Q: The target is a MarR family winged helix-turn-helix transcriptional regulator from Actinomycetes.

Its sequence is: MSREDLHVTGLGTQLRRLLDRLEHDVADLGADLGLEGWRPRYSPVVRAVLAHGPLTIREVARATGVTHSAASQTVAQMRRDGWLRTARGVDGRERVVDLTGRARELVPLLEREWRTTEVAVADLDAELPMPLGELLTSAERALDRRSLRERMP

The starting minibinder is: MDDEEFEEAAGDLLFLAEEVFDAEEDGDDAEAEEVFEEFAEKAEELTEEERDNILSFFEREASNGDDELAHRLSNLRTYFARALERSRRNHH

Here is the predicted structure of the unmutated complex.
Amino acid sequence: MSREDLHVTGLGTQLRRLLDRLEHDVADLGADLGLEGWRPRYSPVVRAVLAHGPLTIREVARATGVTHSAASQTVAQMRRDGWLRTARGVDGRERVVDLTGRARELVPLLEREWRTTEVAVADLDAELPMPLGELLTSAERALDRRSLRERMP
Amino acid sequence: MDDEEFEEAAGDLLFLAEEVFDAEEDGDDAEAEEVFEEFAEKAEELTEEERDNILSFFEREASNGDDELAHRLSNLRTYFARALERSRRNHH
Repeated sequence: MSREDLHVTGLGTQLRRLLDRLEHDVADLGADLGLEGWRPRYSPVVRAVLAHGPLTIREVARATGVTHSAASQTVAQMRRDGWLRTARGVDGRERVVDLTGRARELVPLLEREWRTTEVAVADLDAELPMPLGELLTSAERALDRRSLRERMP
Repeated sequence: MDDEEFEEAAGDLLFLAEEVFDAEEDGDDAEAEEVFEEFAEKAEELTEEERDNILSFFEREASNGDDELAHRLSNLRTYFARALERSRRNHH
């Protein structure tokens, strides 16, 4: 039995390791395109703001499918990195986030990164038993029906 | 408070704390005061136990070596303390 077989390696560790590898490669593409300070995990937020205009953190969380605290942390980092700015909403009570002017100038490069990554993922998928995204979506729907906790004796 | 309410409060307070910090670092006293008032109002709506639970939640996440979260958590602690000090003074 190999040393890796003896590690306490769970599904969560495998998913994080795979995600780190994919994000590293996408970040390398971003650097080649001149997207300084860009992290691939920012893409869902940028897409949401492009599609819907300025959003509250709650709306970002819903649009990107993450918890509110996770959205808060990502938006905070994007603001620090110069991709988002905060403002007051129409009634002055809620905070919304919107793309900075600098971020808007870089959208064509982001869209190129997204298209290039999509092509690369399709090529990867051809080597797999099924498209990775379809498997992940199916797993999420199965967990919505019966959580991992509910599957534990 | 339920899990969704907890997540929302925790995220909002963490985000506001960083905005106060950034405004203070920028020397924008008017913005810092405005954002801190919003932070303090939300913090004062919570019990001491709820504030401690929010801190513990982020402490567990930061222990994984997330330096960015550790910085935000430090801000959260600072502004919780400031909000409680302000609340105590308002009672006297």

A: Every structure and binding outcome discussed here is predicted, not measured.

Q: What does Glu34→Asn + Glu38→Tyr + Phe57→Val + Arg72→Glu do to the binder?

A: Predicted binding is greatly reduced, and no reliable complex emerges. In the starting binder, Glu34 and Glu38 form salt bridges with target Arg88, and Glu38 also pairs with target Arg95. Binder Phe57 rests against target Ser69, while Arg72 hydrogen-bonds to target Gln77. Losing the charge pairing may matter, but the swaps cannot be judged separately. The starting sequence remains the working design.

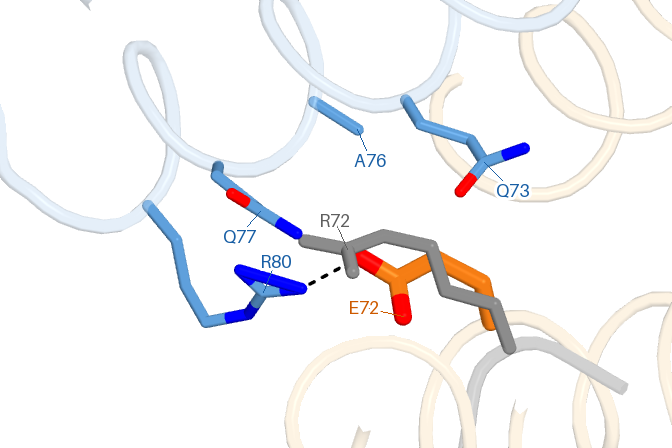
Binder Arg72→Glu near target Gln77 and Arg80, with the old side chain gray, the new one orange and target residues blue. In every panel, a dashed line is a polar contact in that particular model; only those that persist from model to model count as bonds in the text.

Q: How about Glu18→Pro + Asp22→Glu + Glu34→Arg + Glu61→Tyr?

A: Predicted affinity decreases sharply, leaving the mutant's placement uncertain. Binder Glu18 and Asp22 normally pair with target Arg80, and Glu61 hydrogen-bonds to target Gln73. Proline could distort the binder's first helix, and the new Arg34 could repel target Arg88.

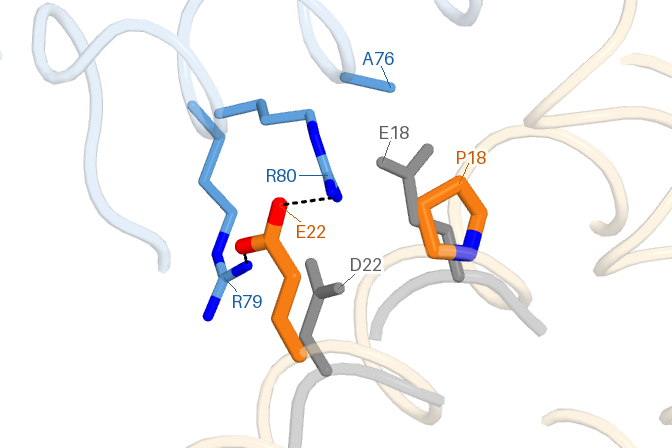
Binder Asp22→Glu + Glu18→Pro beside target Ala76, Arg79 and Arg80.

Q: And Glu8→Tyr + Asp12→Thr + Phe15→Ile + Glu61→Gln?

A: Predicted binding is essentially unchanged, so the working design stays. Binder Tyr8 lies against target Arg58 and His68, giving up the salt bridge to the arginine, and Thr12 loses the hydrogen bond to target His68. Binder Ile15 still touches target Val75 and Ala76, but not Ile57 or Thr86. Binder Gln61 keeps the hydrogen bond to target Gln73, and Glu7 gains one to target Thr67. The lost contacts seem dispensable or compensated here.

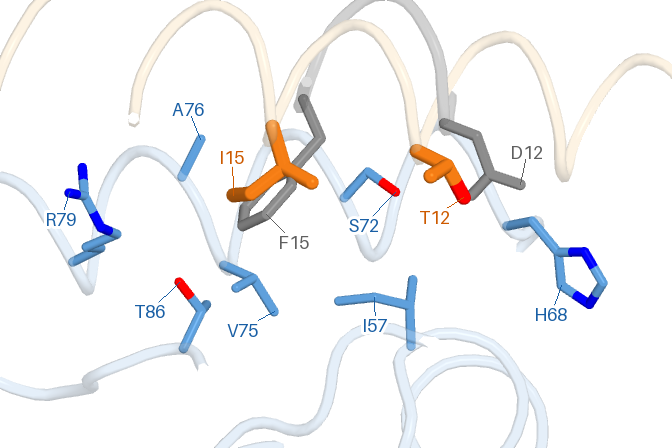
Binder Phe15→Ile + Asp12→Thr with target Ile57, His68, Ser72, Val75 and Ala76.

Q: What happens with Glu8→Lys + Phe15→Trp + Phe58→Leu + Glu61→Asp?

A: There is a large decrease in predicted affinity, with no dependable binding arrangement. Lysine puts a positive charge where binder Glu8 pairs with target Arg58. Tryptophan may be too bulky for the target patch of Ile57, Val75, Ala76 and Thr86 that binder Phe15 covers. The other swaps could disturb contacts with target Ser69 and Gln73.

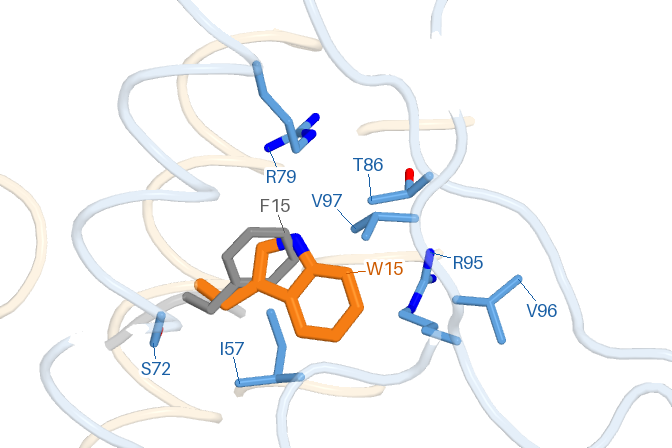
Binder Phe15→Trp among target Ile57, Arg79, Thr86 and Arg95.

Q: What about Asp12→Leu + Phe21→His + Glu38→Gly + Glu68→Arg?

A: Predicted binding is strongly reduced, and the new contacts cannot be trusted. Binder Glu68 ordinarily pairs with target Arg39 and Arg41, so arginine there probably brings repulsion. Glycine at binder position 38 removes the acid facing target Arg88 and Arg95, and may loosen its helix.

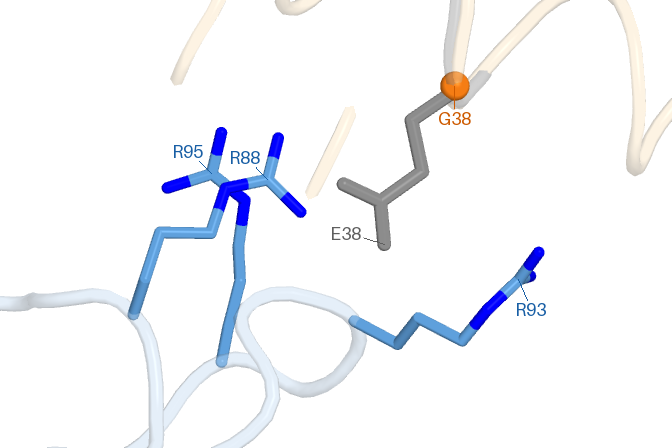
Binder Glu38→Gly, overlaid on the working design's pose, near target Arg88, Arg93 and Arg95.

Q: How does Glu34→Tyr + Phe57→Ala + Glu68→Ala + Arg72→Val fare?

A: Predicted affinity decreases. Binder Tyr34 touches target Arg88 without the former salt bridge, and Ala57 no longer reaches target Ser69. Binder Ala68 loses the pairing with target Arg39 and Arg41, and neither it nor Val72 keeps a hydrogen bond to target Gln77. Simple packing seems a poor replacement for these polar contacts, though binder Phe15 also slips off target Val75 and Ala76.

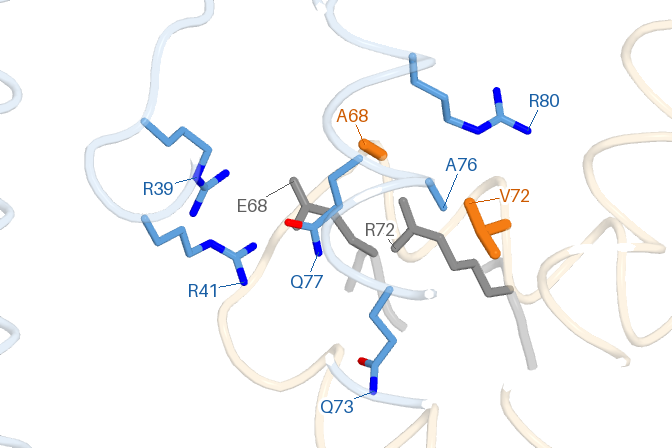
Binder Arg72→Val + Glu68→Ala with target Arg39, Arg41, Gln77 and Arg80.

Q: What does Phe15→Leu do alone?

A: Predicted binding is improved, and this mutant becomes the working design. From the binder's first helix, Leu15 keeps the hydrophobic contacts with target Ile57, Val75 and Ala76, dropping only the one with target Thr86. No new contact explains the gain. A plausible inference is that leucine, smaller than phenylalanine and well suited to a helix, fits this patch more comfortably.

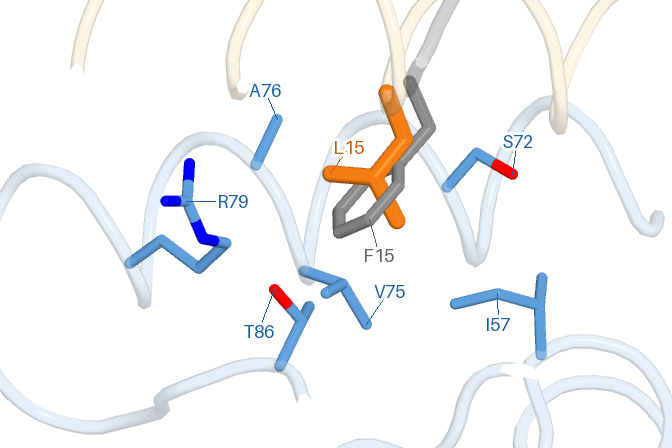
Binder Phe15→Leu beside target Ile57, Val75, Ala76 and Thr86.

Q: And Phe58→Asn?

A: Predicted binding is reduced. In the binder's third helix, Phe58 leans on target Ser69, whereas Asn58 hydrogen-bonds to it and makes a backbone hydrogen bond with target Gln73. Meanwhile, binder Glu7 loses its hold on target Thr67 and Ser69, which binder Glu61 now contacts. The new hydrogen bonds apparently do not make up for the lost ring and this rearrangement.

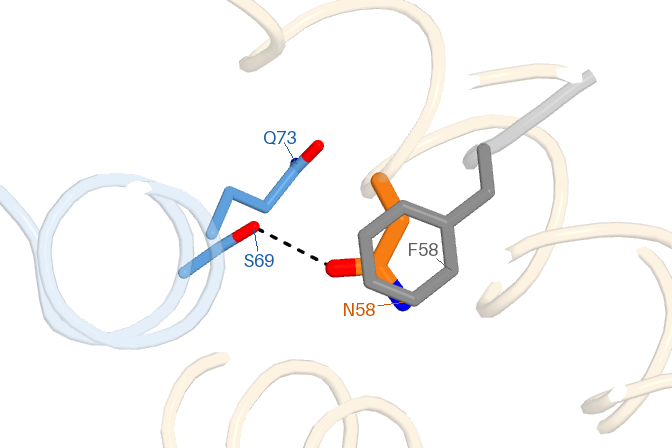
Binder Phe58→Asn next to target Ser69 and Gln73.

Q: What comes of Glu8→Arg + Gly11→Ala + Asp12→Leu + Glu34→Asp?

A: Predicted affinity decreases steeply, and no convincing complex forms. A positive residue again replaces binder Glu8 opposite target Arg58. Binder Gly11 sits close enough to target Ser72 for a backbone hydrogen bond, so even a methyl group might crowd it. Binder Leu12 also lacks a polar side chain for target His68.

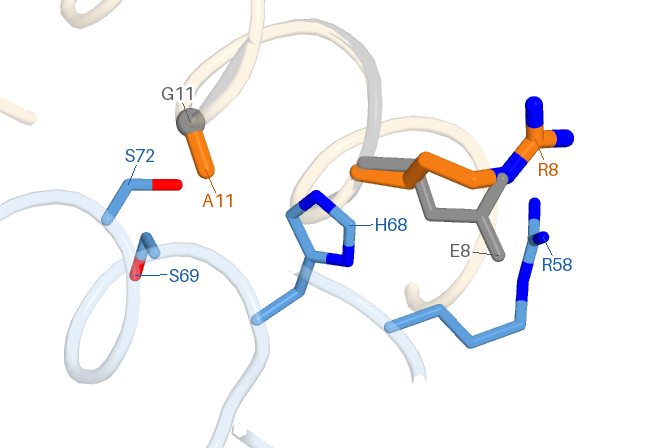
Binder Glu8→Arg + Gly11→Ala, overlaid on the working design's pose, with target Arg58, His68 and Ser72.

Q: What is the effect of Asp66→Asn?

A: It leaves predicted binding about the same and is not kept. This binder loop residue has no lasting target contact as aspartate and only grazes target Gln73 as asparagine, so its charge seems to matter little.

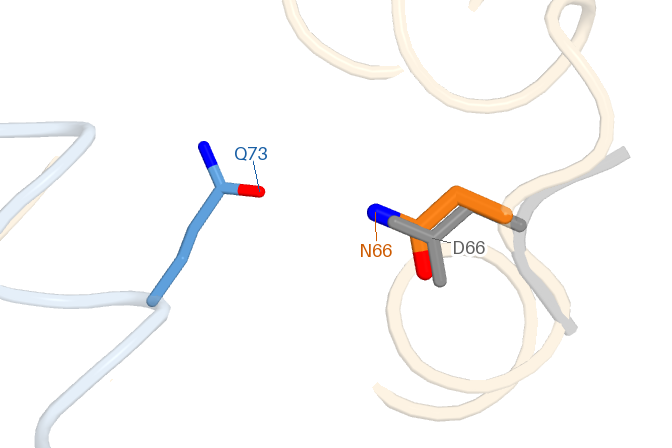
Binder Asp66→Asn near target Gln73.

Q: How about Glu7→Asn + Asp12→Ser + Leu15→Gln + Arg72→Thr?

A: Predicted binding is greatly reduced. Binder Gln15 retains target Ile57 but loses Val75 and Ala76, and binder Asn7 bonds to target Ser69 without reaching its backbone. Binder Ser12 shifts its hydrogen bond from target His68 to Arg58, and binder Thr72 from target Gln77 to Arg80. A polar amide on the hydrophobic patch is a likely cost, though it is not tested alone.

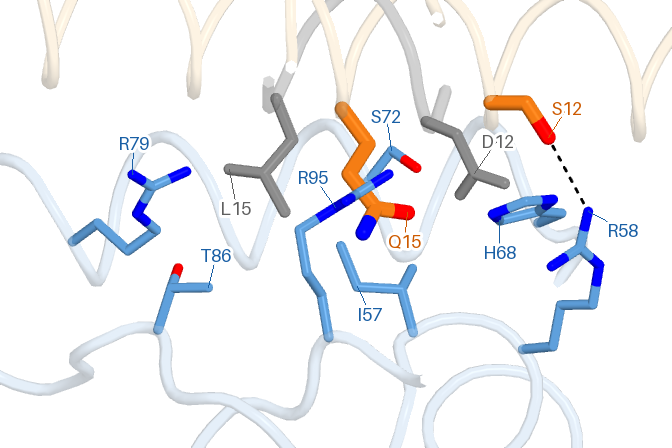
Binder Leu15→Gln + Asp12→Ser with target Ile57, Arg58 and His68.

Q: And Glu7→Ser + Asp12→Asn + Leu16→Ile + Glu18→Asp?

A: A large decrease in predicted affinity follows, with no settled position for the binder. The original residues, all in its first helix, contact target Ser69, His68, Arg95 and Arg80, respectively. Several modest changes in reach, charge and shape may add up, but the contacts single out no cause.

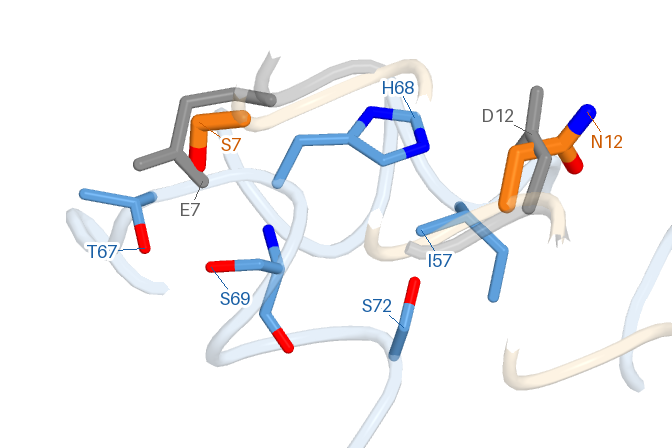
Binder Glu7→Ser + Asp12→Asn, overlaid on the working design's pose, near target Thr67, His68 and Ser69.

Q: What does Asp67→Pro do?

A: Predicted binding is effectively unchanged, and the working design stands. Neither residue holds on to the target, although binder Leu16 loses touch with target Arg95 in the mutant. The swap lies at the start of the binder's fourth helix, where proline is generally easier to accommodate.

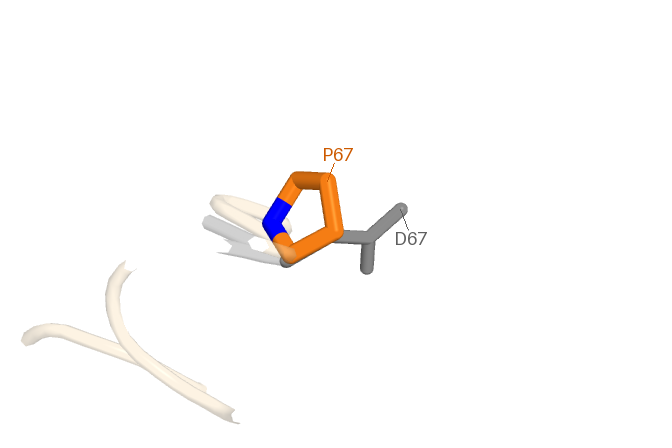
Binder Asp67→Pro, with no target residue close enough to show.

Q: What about Glu18→Ile + Glu19→Lys + Glu34→Tyr + Glu68→Asp?

A: Predicted affinity decreases greatly, and the binding geometry is unresolved. Isoleucine cannot replace binder Glu18's salt bridge to target Arg80, and lysine reverses the charge that binder Glu19 offers target Arg95. The shorter binder Asp68 may also struggle to reach target Arg39. Together they probably spoil the match to this positive surface.

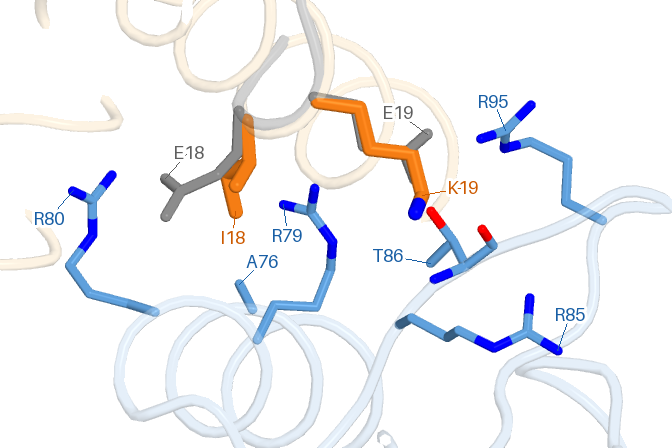
Binder Glu19→Lys + Glu18→Ile, overlaid on the working design's pose, with target Arg79, Arg80 and Arg95.

Q: How does Glu18→Asp + Phe21→Gln + Asp26→Asn + Asp66→Asn fare?

A: Predicted affinity increases, and all four swaps join the working design. Binder Asp18 keeps the salt bridge to target Arg80, adds one to Arg79 and nestles against Ala76. Binder Gln21 hydrogen-bonds to target Arg80, which phenylalanine only brushes, and binder Glu68 picks up target Arg41. Binder Asn26 and Asn66 make little or no contact. Better pairing with the arginines is a reasonable explanation, but no single swap earns the credit, and Glu18→Asp also appears in an earlier mutant with much weaker predicted binding.

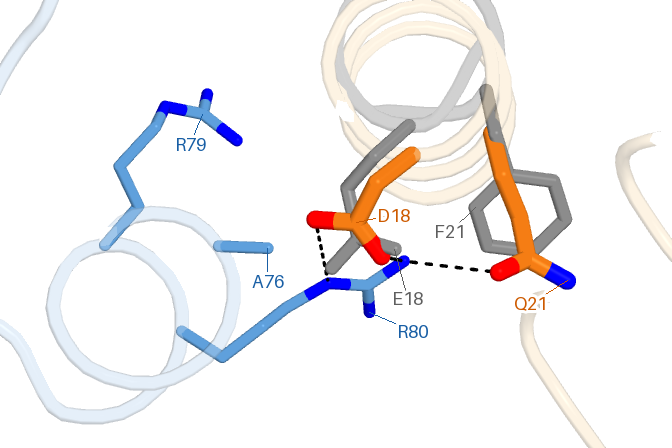
Binder Glu18→Asp + Phe21→Gln beside target Ala76, Arg79 and Arg80.

Q: What does Asp67→Pro do in this background?

A: Again predicted binding is about unchanged, so aspartate stays. The position still makes no stable target contact, and the contacts elsewhere hold.

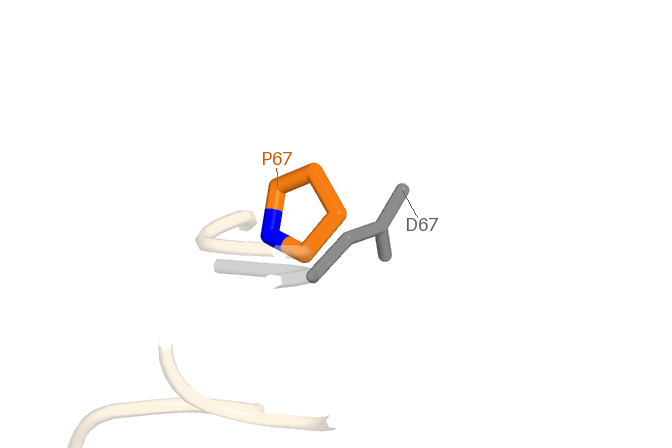
Binder Asp67→Pro, with no target residue within drawing range.

Q: And Phe58→Lys + Glu68→Gln + Leu69→Lys + Arg72→Glu?

A: Predicted binding is sharply reduced. The lysines lose the packing of binder Phe58 against target Ser69 and of binder Leu69 against target Gln73. Binder Gln68 gives up the salt bridges to target Arg39 and Arg41. Binder Glu72 turns a like-charge encounter with target Arg80 into a salt bridge, but binder Gln21 loses its bond to that arginine. Any local gain appears outweighed.

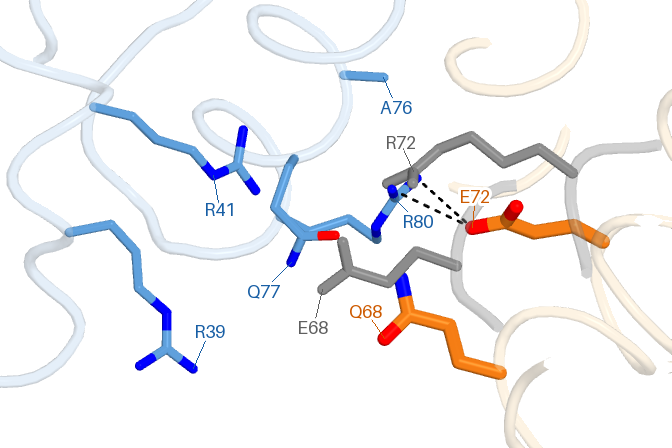
Binder Arg72→Glu + Glu68→Gln with target Arg39, Arg41, Gln77 and Arg80.

Q: Which design comes out best overall?

A: The one carrying Phe15→Leu + Glu18→Asp + Phe21→Gln + Asp26→Asn + Asp66→Asn. Its predicted binding is improved over the start, and its interface is modelled with confidence.

Its sequence is: MDDEEFEEAAGDLLLLADEVQDAEENGDDAEAEEVFEEFAEKAEELTEEERDNILSFFEREASNGNDELAHRLSNLRTYFARALERSRRNHH

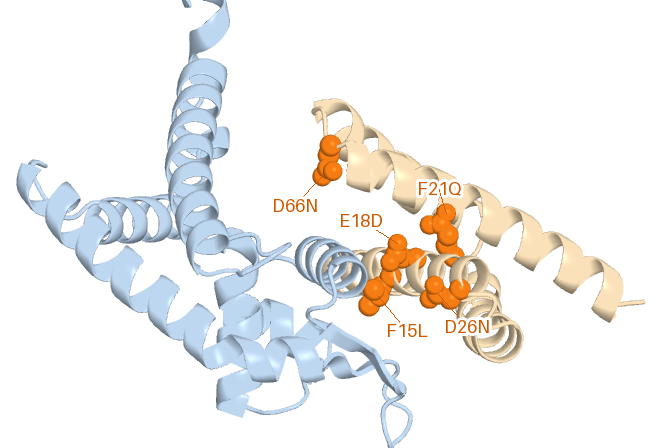
The whole final complex, with the target pale blue, the binder pale orange and side chains that differ from the start as orange spheres.

Q: What does this target want from a binder?

A: The predictions favor a compact hydrophobic contact surrounded by acids. The clearest single preferences are leucine over phenylalanine at binder position 15, against target Ile57, Val75 and Ala76, and phenylalanine over asparagine at binder position 58, against target Ser69.

The case for the acids rests on combined swaps. Binder Asp18, Asp22 and Glu25 meet the target's Arg79 and Arg80 patch, helped by binder Gln21. Binder Glu19 and Glu38 serve the target's Arg88 and Arg95 region, and binder Glu68 pairs with target Arg39 and Arg41. The favored design also keeps hydrogen bonds from binder Glu7 and Gly11 to target Ser69 and Ser72, and packing from binder Leu14, Phe57 and Leu69.

The predictions disfavor mutants that put positive charges in place of the arginine-facing acids, tryptophan or glutamine at binder position 15, or proline within the first helix. They are largely indifferent to the swaps at binder positions 66 and 67, which hardly engage the target.